Student: The target is a carboxymuconolactone decarboxylase-like domain-containing protein: MKPRMNPYTVAPRTMQALMALQSYVNDCGLEHSLLELVKMRASQINGCAFCLNLHYTEARRQGESELRLQLLNAWRESPLYTARERAALAWTEALTLLAQTRAPDADYAELATHFDELERVNLTMAINTINAWNRIAVGFRSLHPVNE

The starting antibody Fv, numbered sequentially along each chain, is: VH: DVQLQESGPSLVKPSQTLSLTCSVTGDSSLYGPWSWIRKFPGNRLEYMGYVGRRGYTDYNPSLKSRISITRDTSKNQYYLDLNSVTTEDTATYYCANRIEPYWGQGTLVTVSA VL: DIVLTQSPATLSVTPGNSVSLSCRASQSYLLFIHWYQQKSHESPRLLIKATSIRASGIPSRFSGSGSGTDFTLSINSVETEDFGMYFCQQSYSSILTFGGGTKLEIK

Folding the sequences together gives this model.
């Protein structure tokens, strides 16, 4: 396997704009454990091995449970996630599969019980940015590193 | 304008808990996230963790067993507790806003017997 | 952990000259670097966010660049108020880390 191209070399200013948005998301005040779950779930749905490897490694380094990561694609069937995490995961699925779901009222209502208006905008932006990274990595066939 | 000020003891004995307060003045409608960062002798900076708008915390894993960051929104104050300190915890401690880069002036805490 | 190595440790410069400060990361994917300035007896001040975006109120003589593992803070025509410590910080990982710093001093 090899990448189709390297977007950082081809269009550095374009990539820098996305990096700037990601920097804001990283610093917006949502708990980083939640952000890693969001990133993992979107990456599972979009089939992004590069992003899965990166965010699995980061989540484990922060002390995230192996079992919670293993069960994440079936989170609805697991008691291991808090109500706030479940609301964010539902929203992640709704917006990652937007053409199919159209962001249902029930998901938004549940989100609103656990996230204030600023947090809902920031969570939505976190979902947007991981989907953008997924599209770049899958679309250009970025290879994840193979190391320990 | 937002202003942050650290307060607390300047001397703490080994094995005790280091407790600091960050007081926030000015327009604080953001309610966080508020971070604690420390600078060791020799100029090394270490990020300790933060507390967010609804009280959620995220801690540096190296400190996770010893650290607690809490808040009292009625007083507009944010607190650091670091348990079981040693002389290696001697540092200047800063509170800072993670989104908007406001930093307090810092407070030096010495841990010695 | 993402390790940030800053070089040089100390940089002596005559005011009016331009300098570049280096920050090298141990890993590269999707990494963002913030740059801070800390003068004696002052708190750190954000200069550059997300590798290249000047923070509000920062003079245009400061600029940031880089990608992958190699990042640079450039100061065109150094002024006397620019002397002090400069730190890079990564913000992609939830465990935020800082470089060891570069001291900018008068030659």
């Amino acid at each position: 396997m090899k990448p189709r191209m390297n977007p950082y070399t081809v269009a550095p200013r374009t990539m820098q704009a996305l990096m700037a948005l990601q920097s804001y998301v990283n610093d917006c005040g949502l708990e980083h454990s939640l952000l890693e779950l969001v990133k993992m779930r979107a990456s599972q749905i979009n089939g992004c091995a590069f992003c899965l490897n990166l965010h699995y490694t980061e989540a484990r380094r922060q002390g995230e449970s192996e079992l919670r990561l293993q069960l994440l694609n079936a989170w609805r069937e697991s008691p291991l996630y808090t109500a706030r995490e479940r609301a964010a995961l539902a929203w992640t699925e709704a917006l990652t599969l937007l053409a199919q779901t159209r962001a249902p009222d029930a998901d938004y209502a549940e989100l609103a019980t656990h996230f204030d208006e600023l947090e809902r905008v920031n969570l939505t932006m976190a979902i947007n940015t991981i989907n953008a990274w997924n599209r770049i990595a899958v679309g250009f066939r970025s290879l994840h590193p193979v190391n320990e | 304008d937002v202003q942050l000020q650290e307060s607390g003891p300047s001397l703490v004995k080994p094995s005790q808990t280091l407790s600091l307060t960050c007081s926030v003045t000015g327009d604080s409608s953001l309610y966080g996230p508020w971070s604690w960062i420390r600078k060791f002798p020799g100029n090394r900076l270490e990020y300790m963790g933060y507390v967010g708008r609804r009280g959620y915390t995220d801690y540096n894993p190296s400190l996770k067993s010893r650290i607690s960051i809490t808040r009292d929104t009625s007083k507009n104050q944010y607190y650091l507790d670091l348990n079981s300190v040693t002389t290696e915890d001697t540092a200047t401690y800063y509170c800072a806003n993670r989104i908007e880069p406001y930093w307090g002036q810092g407070t030096l805490v010495t841990v010695s017997a | 952990d993402i390790v940030l190595t800053q070089s040089p440790a100390t940089l002596s410069v005559t005011p009016g000259n331009s300098v570049s400060l280096s920050c090298r990361a141990s890993q590269s994917y999707l990494l963002f670097i913030h740059w801070y300035q800390q003068k004696s007896h002052e708190s750190p001040r954000l200069l550059i966010k997300a590798t290249s975006i000047r923070a509000s109120g920062i003079p245009s003589r400061f600029s940031g660049s880089g990608s992958g593992t190699d990042f640079t803070l450039s100061i065109n025509s150094v002024e006397t108020e620019d002397f002090g410590m400069y730190f890079c910080q990564q913000s992609y990982s939830s465990i935020l880390t800082f470089g060891g710093g570069t001291k900018l001093e008068i030659k």

Tutor: All structures and binding effects here are model predictions, not experimental findings.

Student: In the first round, does the heavy-chain Y50G/R53G/R98Y/I99V variant bind more tightly than the starting template?

Tutor: No, it is predicted to bind less tightly, so the template stays. The mutations strip side chains from CDR-H2 and remove positive charge there and in CDR-H3. Neither design docks convincingly, so contacts cannot explain the loss.

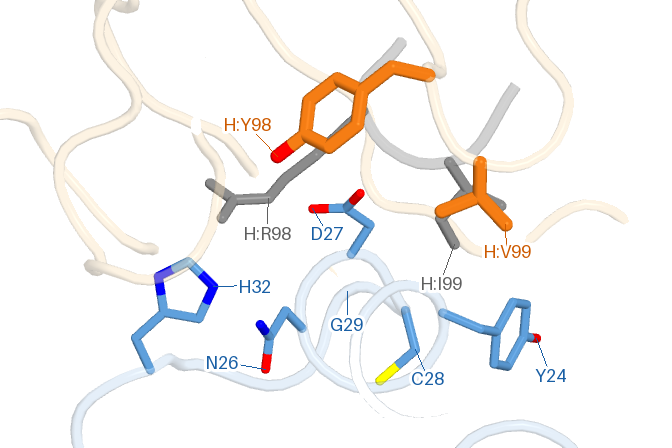
Heavy-chain I99V/R98Y near target Y24 and D27, with old side chains gray, new ones orange and target residues blue. Dashes in these pictures mark polar contacts in a single prediction; the text counts only contacts that most of the models share.

Student: What's the binding outcome of heavy-chain I99L with light-chain S94A?

Tutor: A predicted improvement, and this becomes the template. A defined pose emerges, with heavy-chain L99 in CDR-H3 against target Y24 and D27, and light-chain A94 in CDR-L3 against target H32. Leucine's different branching or the loss of serine's hydroxyl may ease packing.

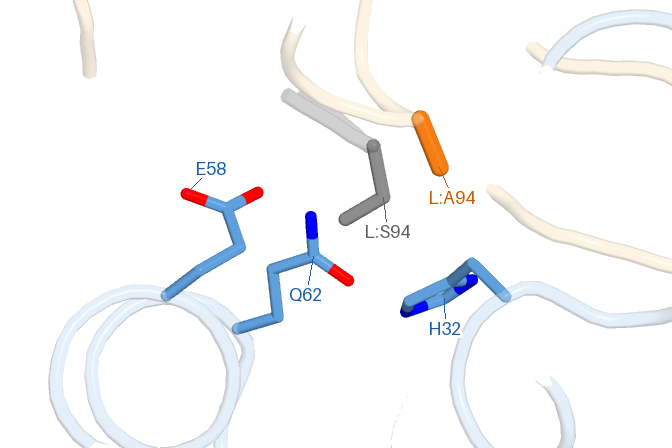
Light-chain S94A near target H32, E58 and Q62.

Student: Does heavy-chain Y50F/Y56L with light-chain S52V/I53Y compromise recognition?

Tutor: No, predicted recognition is essentially unaffected, and the template stays. Heavy-chain 50 and 56 lose hydrogen bonds to the target's L30 backbone and R84, respectively, and light-chain 52 loses one to target Q16. Light-chain Y53 settles against target A20, which may compensate.

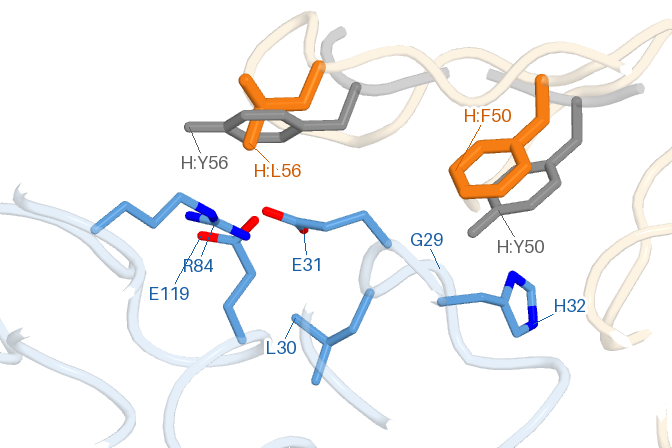
Heavy-chain Y50F/Y56L near target L30, H32 and R84.

Student: Does light-chain F32L/Y92F represent an improvement?

Tutor: No, a predicted regression. In the template, light-chain F32 rests on target M19 and Q22, and light-chain Y92 on target E58. The variant cannot be placed reliably, leaving the cause unclear.

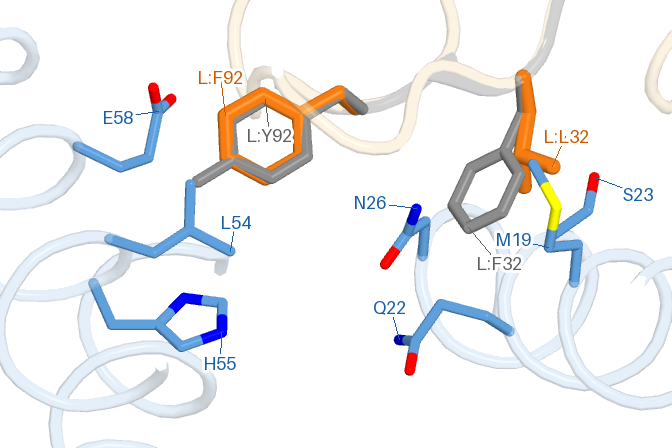
Light-chain F32L/Y92F near target M19, Q22 and E58.

Student: Does heavy-chain Y56N with light-chain L31K/F32W/S52D tighten binding?

Tutor: No, modelled binding is weaker. Heavy-chain N56, shorter than tyrosine, no longer bonds to target R84. Light-chain K31 reaches target Y8 and M19, but its neighbor W32 leaves that methionine, and light-chain L30 leaves target L54 and W133. Losing this hydrophobic packing may contribute.

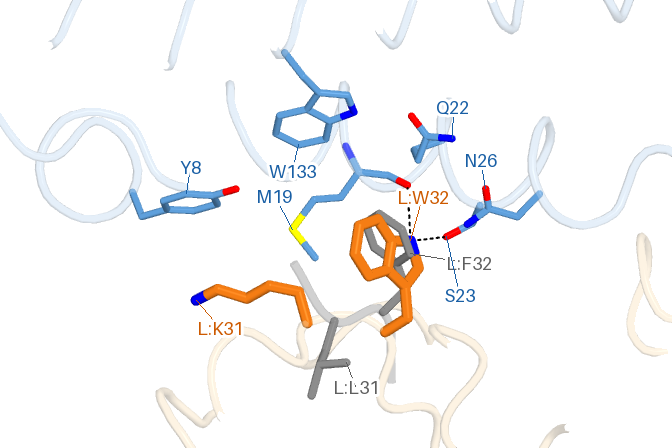
Light-chain L31K/F32W near target Y8, M19 and Q22.

Student: What comes of heavy-chain P33Y/Y50L/E100F with light-chain H34Q?

Tutor: No meaningful shift is predicted, so the template stands. Heavy-chain Y33 hydrogen-bonds to target H32 and the L30 backbone, perhaps offsetting the bonds lost at heavy-chain 50 and 56. Heavy-chain F100 and light-chain Q34 make no lasting target contact.

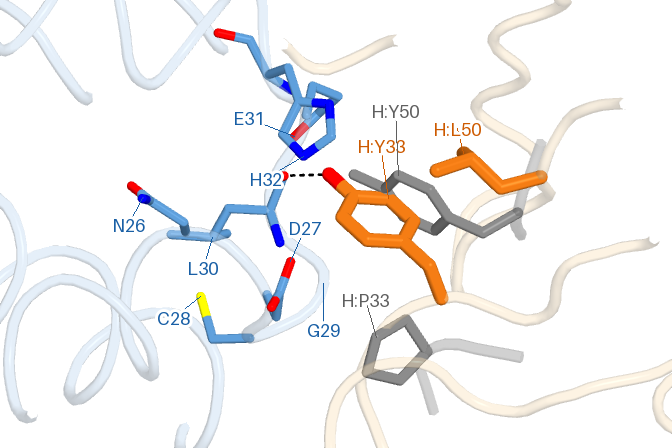
Heavy-chain P33Y/Y50L near target G29, L30 and H32.

Student: Does heavy-chain G32T/P33L compromise recognition?

Tutor: No, predicted recognition improves greatly, and both mutations enter the template. In CDR-H1, T32 grazes target D27, C28 and G29, where glycine had no stable contact, while L33 keeps proline's contact with target G29. Light-chain I53 now meets target A20, though some hydrogen bonds elsewhere disappear. The contacts hardly explain such a gain; replacing glycine and proline may reshape the loop.

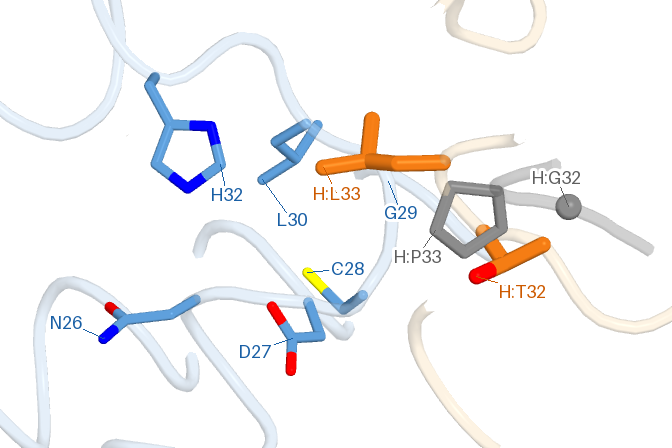
Heavy-chain G32T/P33L near target D27, C28 and G29.

Student: Is heavy-chain Y56K with light-chain I53S an improvement?

Tutor: No, a large predicted regression. In this template, heavy-chain Y56 lies against target L30 and E31 and hydrogen-bonds to the target backbone from G29 to E31. Light-chain I53 covers target A20. Neither replacement holds a contact, suggesting that flexible lysine and small serine cannot fill those places.

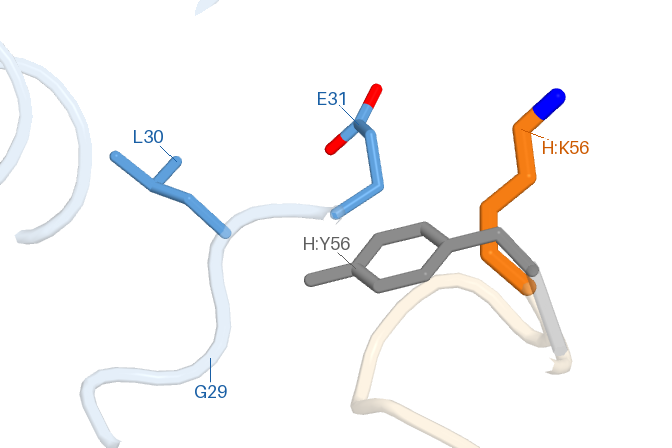
Heavy-chain Y56K near target G29, L30 and E31.

Student: Does the variant with heavy-chain L99V and light-chain S52K bind more tightly?

Tutor: No, less tightly in the prediction. The shorter valine keeps target D27 but loses Y24, while lysine touches target Q16 without serine's hydrogen bond. Either loss could matter.

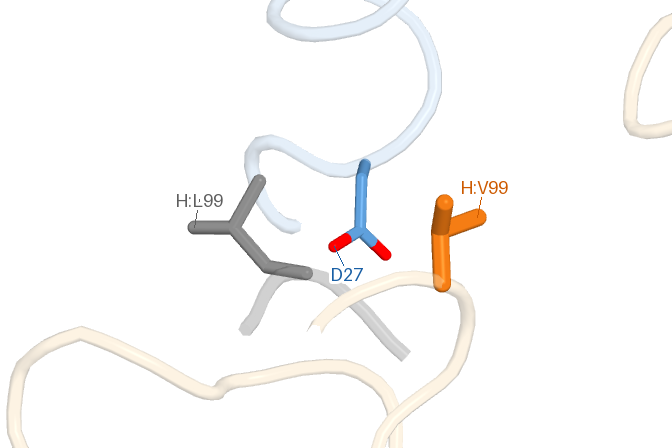
Heavy-chain L99V near target D27, with the old binder laid onto the new pose.

Student: What's the outcome of light-chain L30Y/I95T?

Tutor: No meaningful computed shift, so neither is kept. Light-chain 30 trades target Y8 for the hydrophobic F50, L54 and W133, possibly an even exchange. Light-chain 95 has no persistent contact either way.

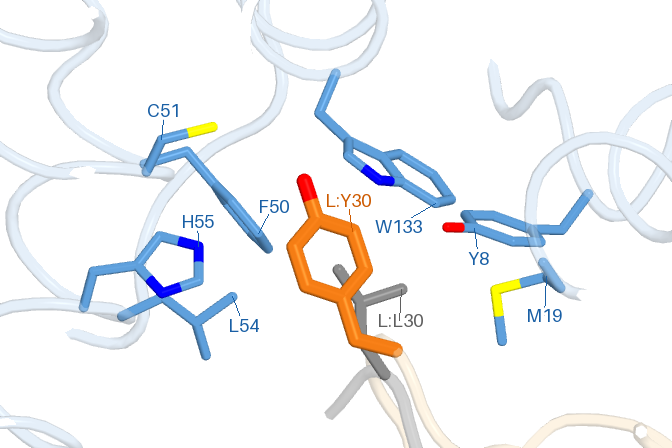
Light-chain L30Y near target Y8, F50, L54 and W133.

Student: Does heavy-chain Y31F/Y56K with light-chain S52K/A94I compromise recognition?

Tutor: Yes, predicted recognition is severely compromised, and no dependable pose remains. The mutations remove the hydroxyls bonding heavy-chain Y56 to the target's G29–E31 loop and light-chain S52 to target Q16. Isoleucine might also crowd light-chain A94's place against target H32 and Q62.

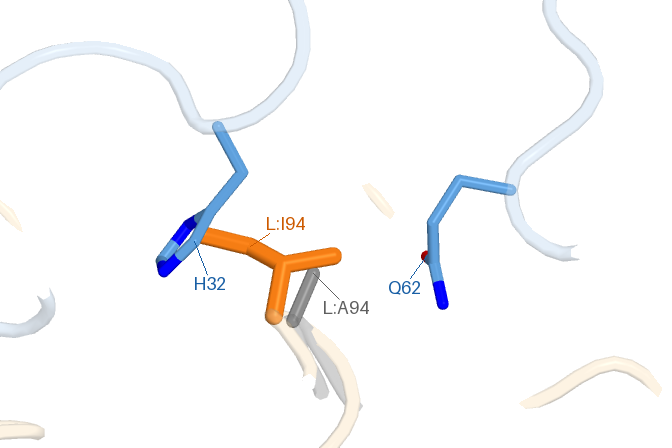
Light-chain A94I near target H32 and Q62, with the variant laid onto the template's pose.

Student: Does light-chain S93G/I95L improve binding?

Tutor: No, a large regression is predicted. Both new residues only brush the target, much as the serine did. Elsewhere, light-chain Q27 and the light-chain S91 backbone lose hydrogen bonds to target R61 and N26, respectively. Glycine may loosen CDR-L3, though its effect is not isolated.

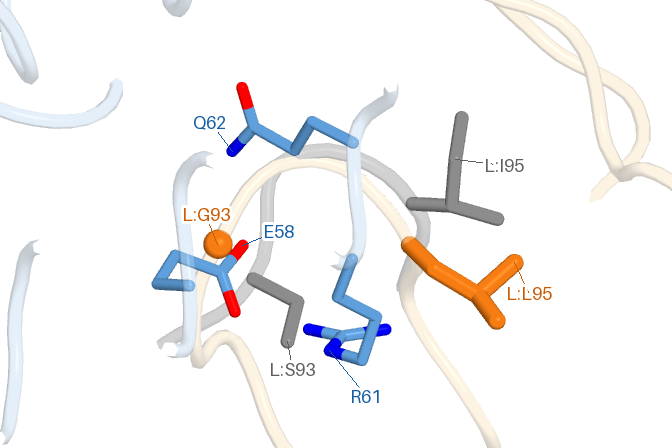
Light-chain S93G/I95L near target E58, R61 and Q62.

Student: Does heavy-chain L33P with light-chain Y92F give tighter binding?

Tutor: No, far weaker predicted binding. Proline still meets target G29, and phenylalanine keeps target L54 and E58 while adding H55, so the contacts don't explain it. Proline's constrained backbone might suit this CDR-H1 poorly.

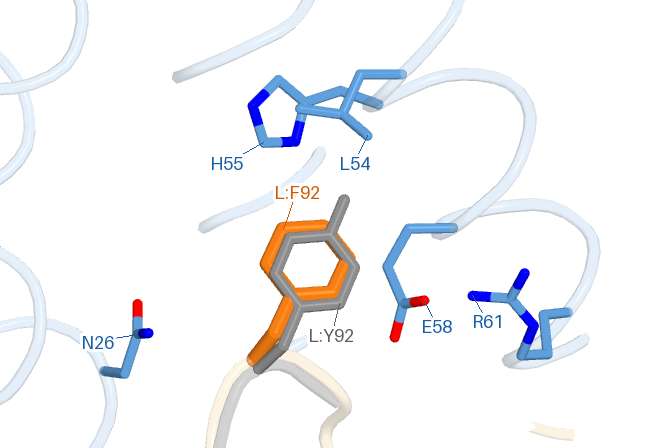
Light-chain Y92F near target L54, H55 and E58.

Student: What's the outcome of heavy-chain T32S/L33F?

Tutor: A large predicted reduction. Serine loses threonine's faint contact with target D27, which phenylalanine now reaches. Farther off, heavy-chain R54 loses packing against target E119, and light-chain Q27 and I53 lose their holds on target R61 and A20. The bulky ring may shift the whole binder.

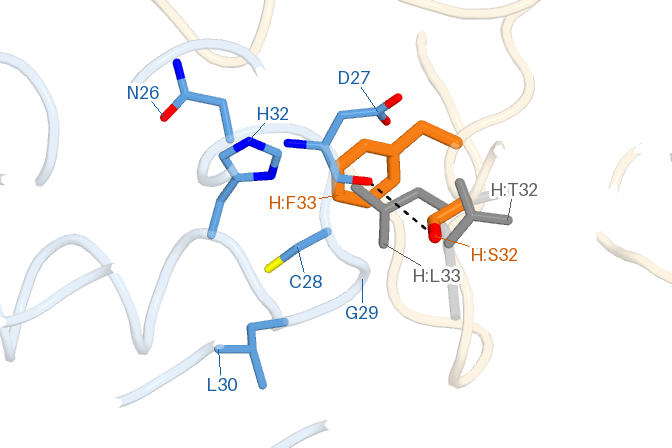
Heavy-chain T32S/L33F near target D27, C28 and G29.

Student: Does light-chain L31G/F32L/I53L/Y92F compromise recognition?

Tutor: No, predicted recognition improves, and this becomes the template. Light-chain L32 adds target S23 to M19 and Q22, and light-chain F92 adds target H55 to L54 and E58. Light-chain G31 and L53 only skim the surface. Heavy-chain T32 gains a hydrogen bond to the target's D27 backbone, while light-chain Q27 loses its bond to target R61.

Light-chain F32L/Y92F is unfavorable in round four, so its value apparently depends on context, perhaps the neighboring glycine or the altered CDR-H1. Its place here also points to heavy-chain proline as the likelier problem in round thirteen.

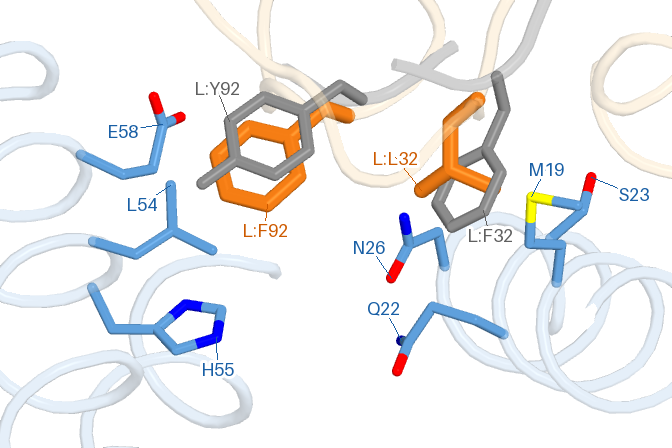
Light-chain F32L/Y92F near target M19, Q22, S23, L54, H55 and E58.

Student: Which design is best overall?

Tutor: This last template, predicted to bind far better than the start, with moderate confidence in its interface. It carries heavy-chain G32T/P33L/I99L and light-chain L31G/F32L/I53L/Y92F/S94A: VH: DVQLQESGPSLVKPSQTLSLTCSVTGDSSLYTLWSWIRKFPGNRLEYMGYVGRRGYTDYNPSLKSRISITRDTSKNQYYLDLNSVTTEDTATYYCANRLEPYWGQGTLVTVSA VL: DIVLTQSPATLSVTPGNSVSLSCRASQSYLGLIHWYQQKSHESPRLLIKATSLRASGIPSRFSGSGSGTDFTLSINSVETEDFGMYFCQQSFSAILTFGGGTKLEIK

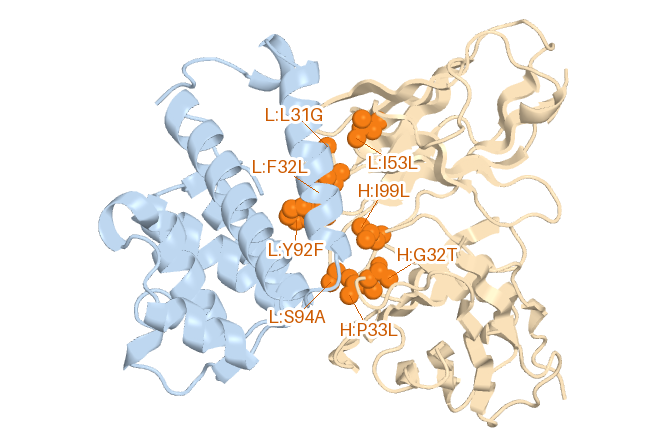
The final complex, with the target pale blue, the binder pale orange and side chains that differ from the start as orange spheres.

Student: What does this target want from a binder?

Tutor: The predictions favor a close fit around target Y24 to H32. On the heavy chain, that means threonine at 32 and tyrosine at 50 for hydrogen bonds to the target backbone, with leucines at 33 and 99 and tyrosine at 56 for packing. Heavy-chain arginines 53, 54 and 98 form salt bridges with target D116, E119 and D27, respectively.

On the light chain, they favor hydrophobic side chains at 30, 32 and 92 against the target's helices, serine at 93 bonding to target E58, and a small alanine at 94 beside target H32 and Q62.

They disfavor variants with heavy-chain proline or phenylalanine at 33, lysine at 56 or valine at 99, and those with light-chain charges at 52, glycine at 93 or isoleucine at 94. Each appears alongside other mutations, so these warnings are inferences from combinations.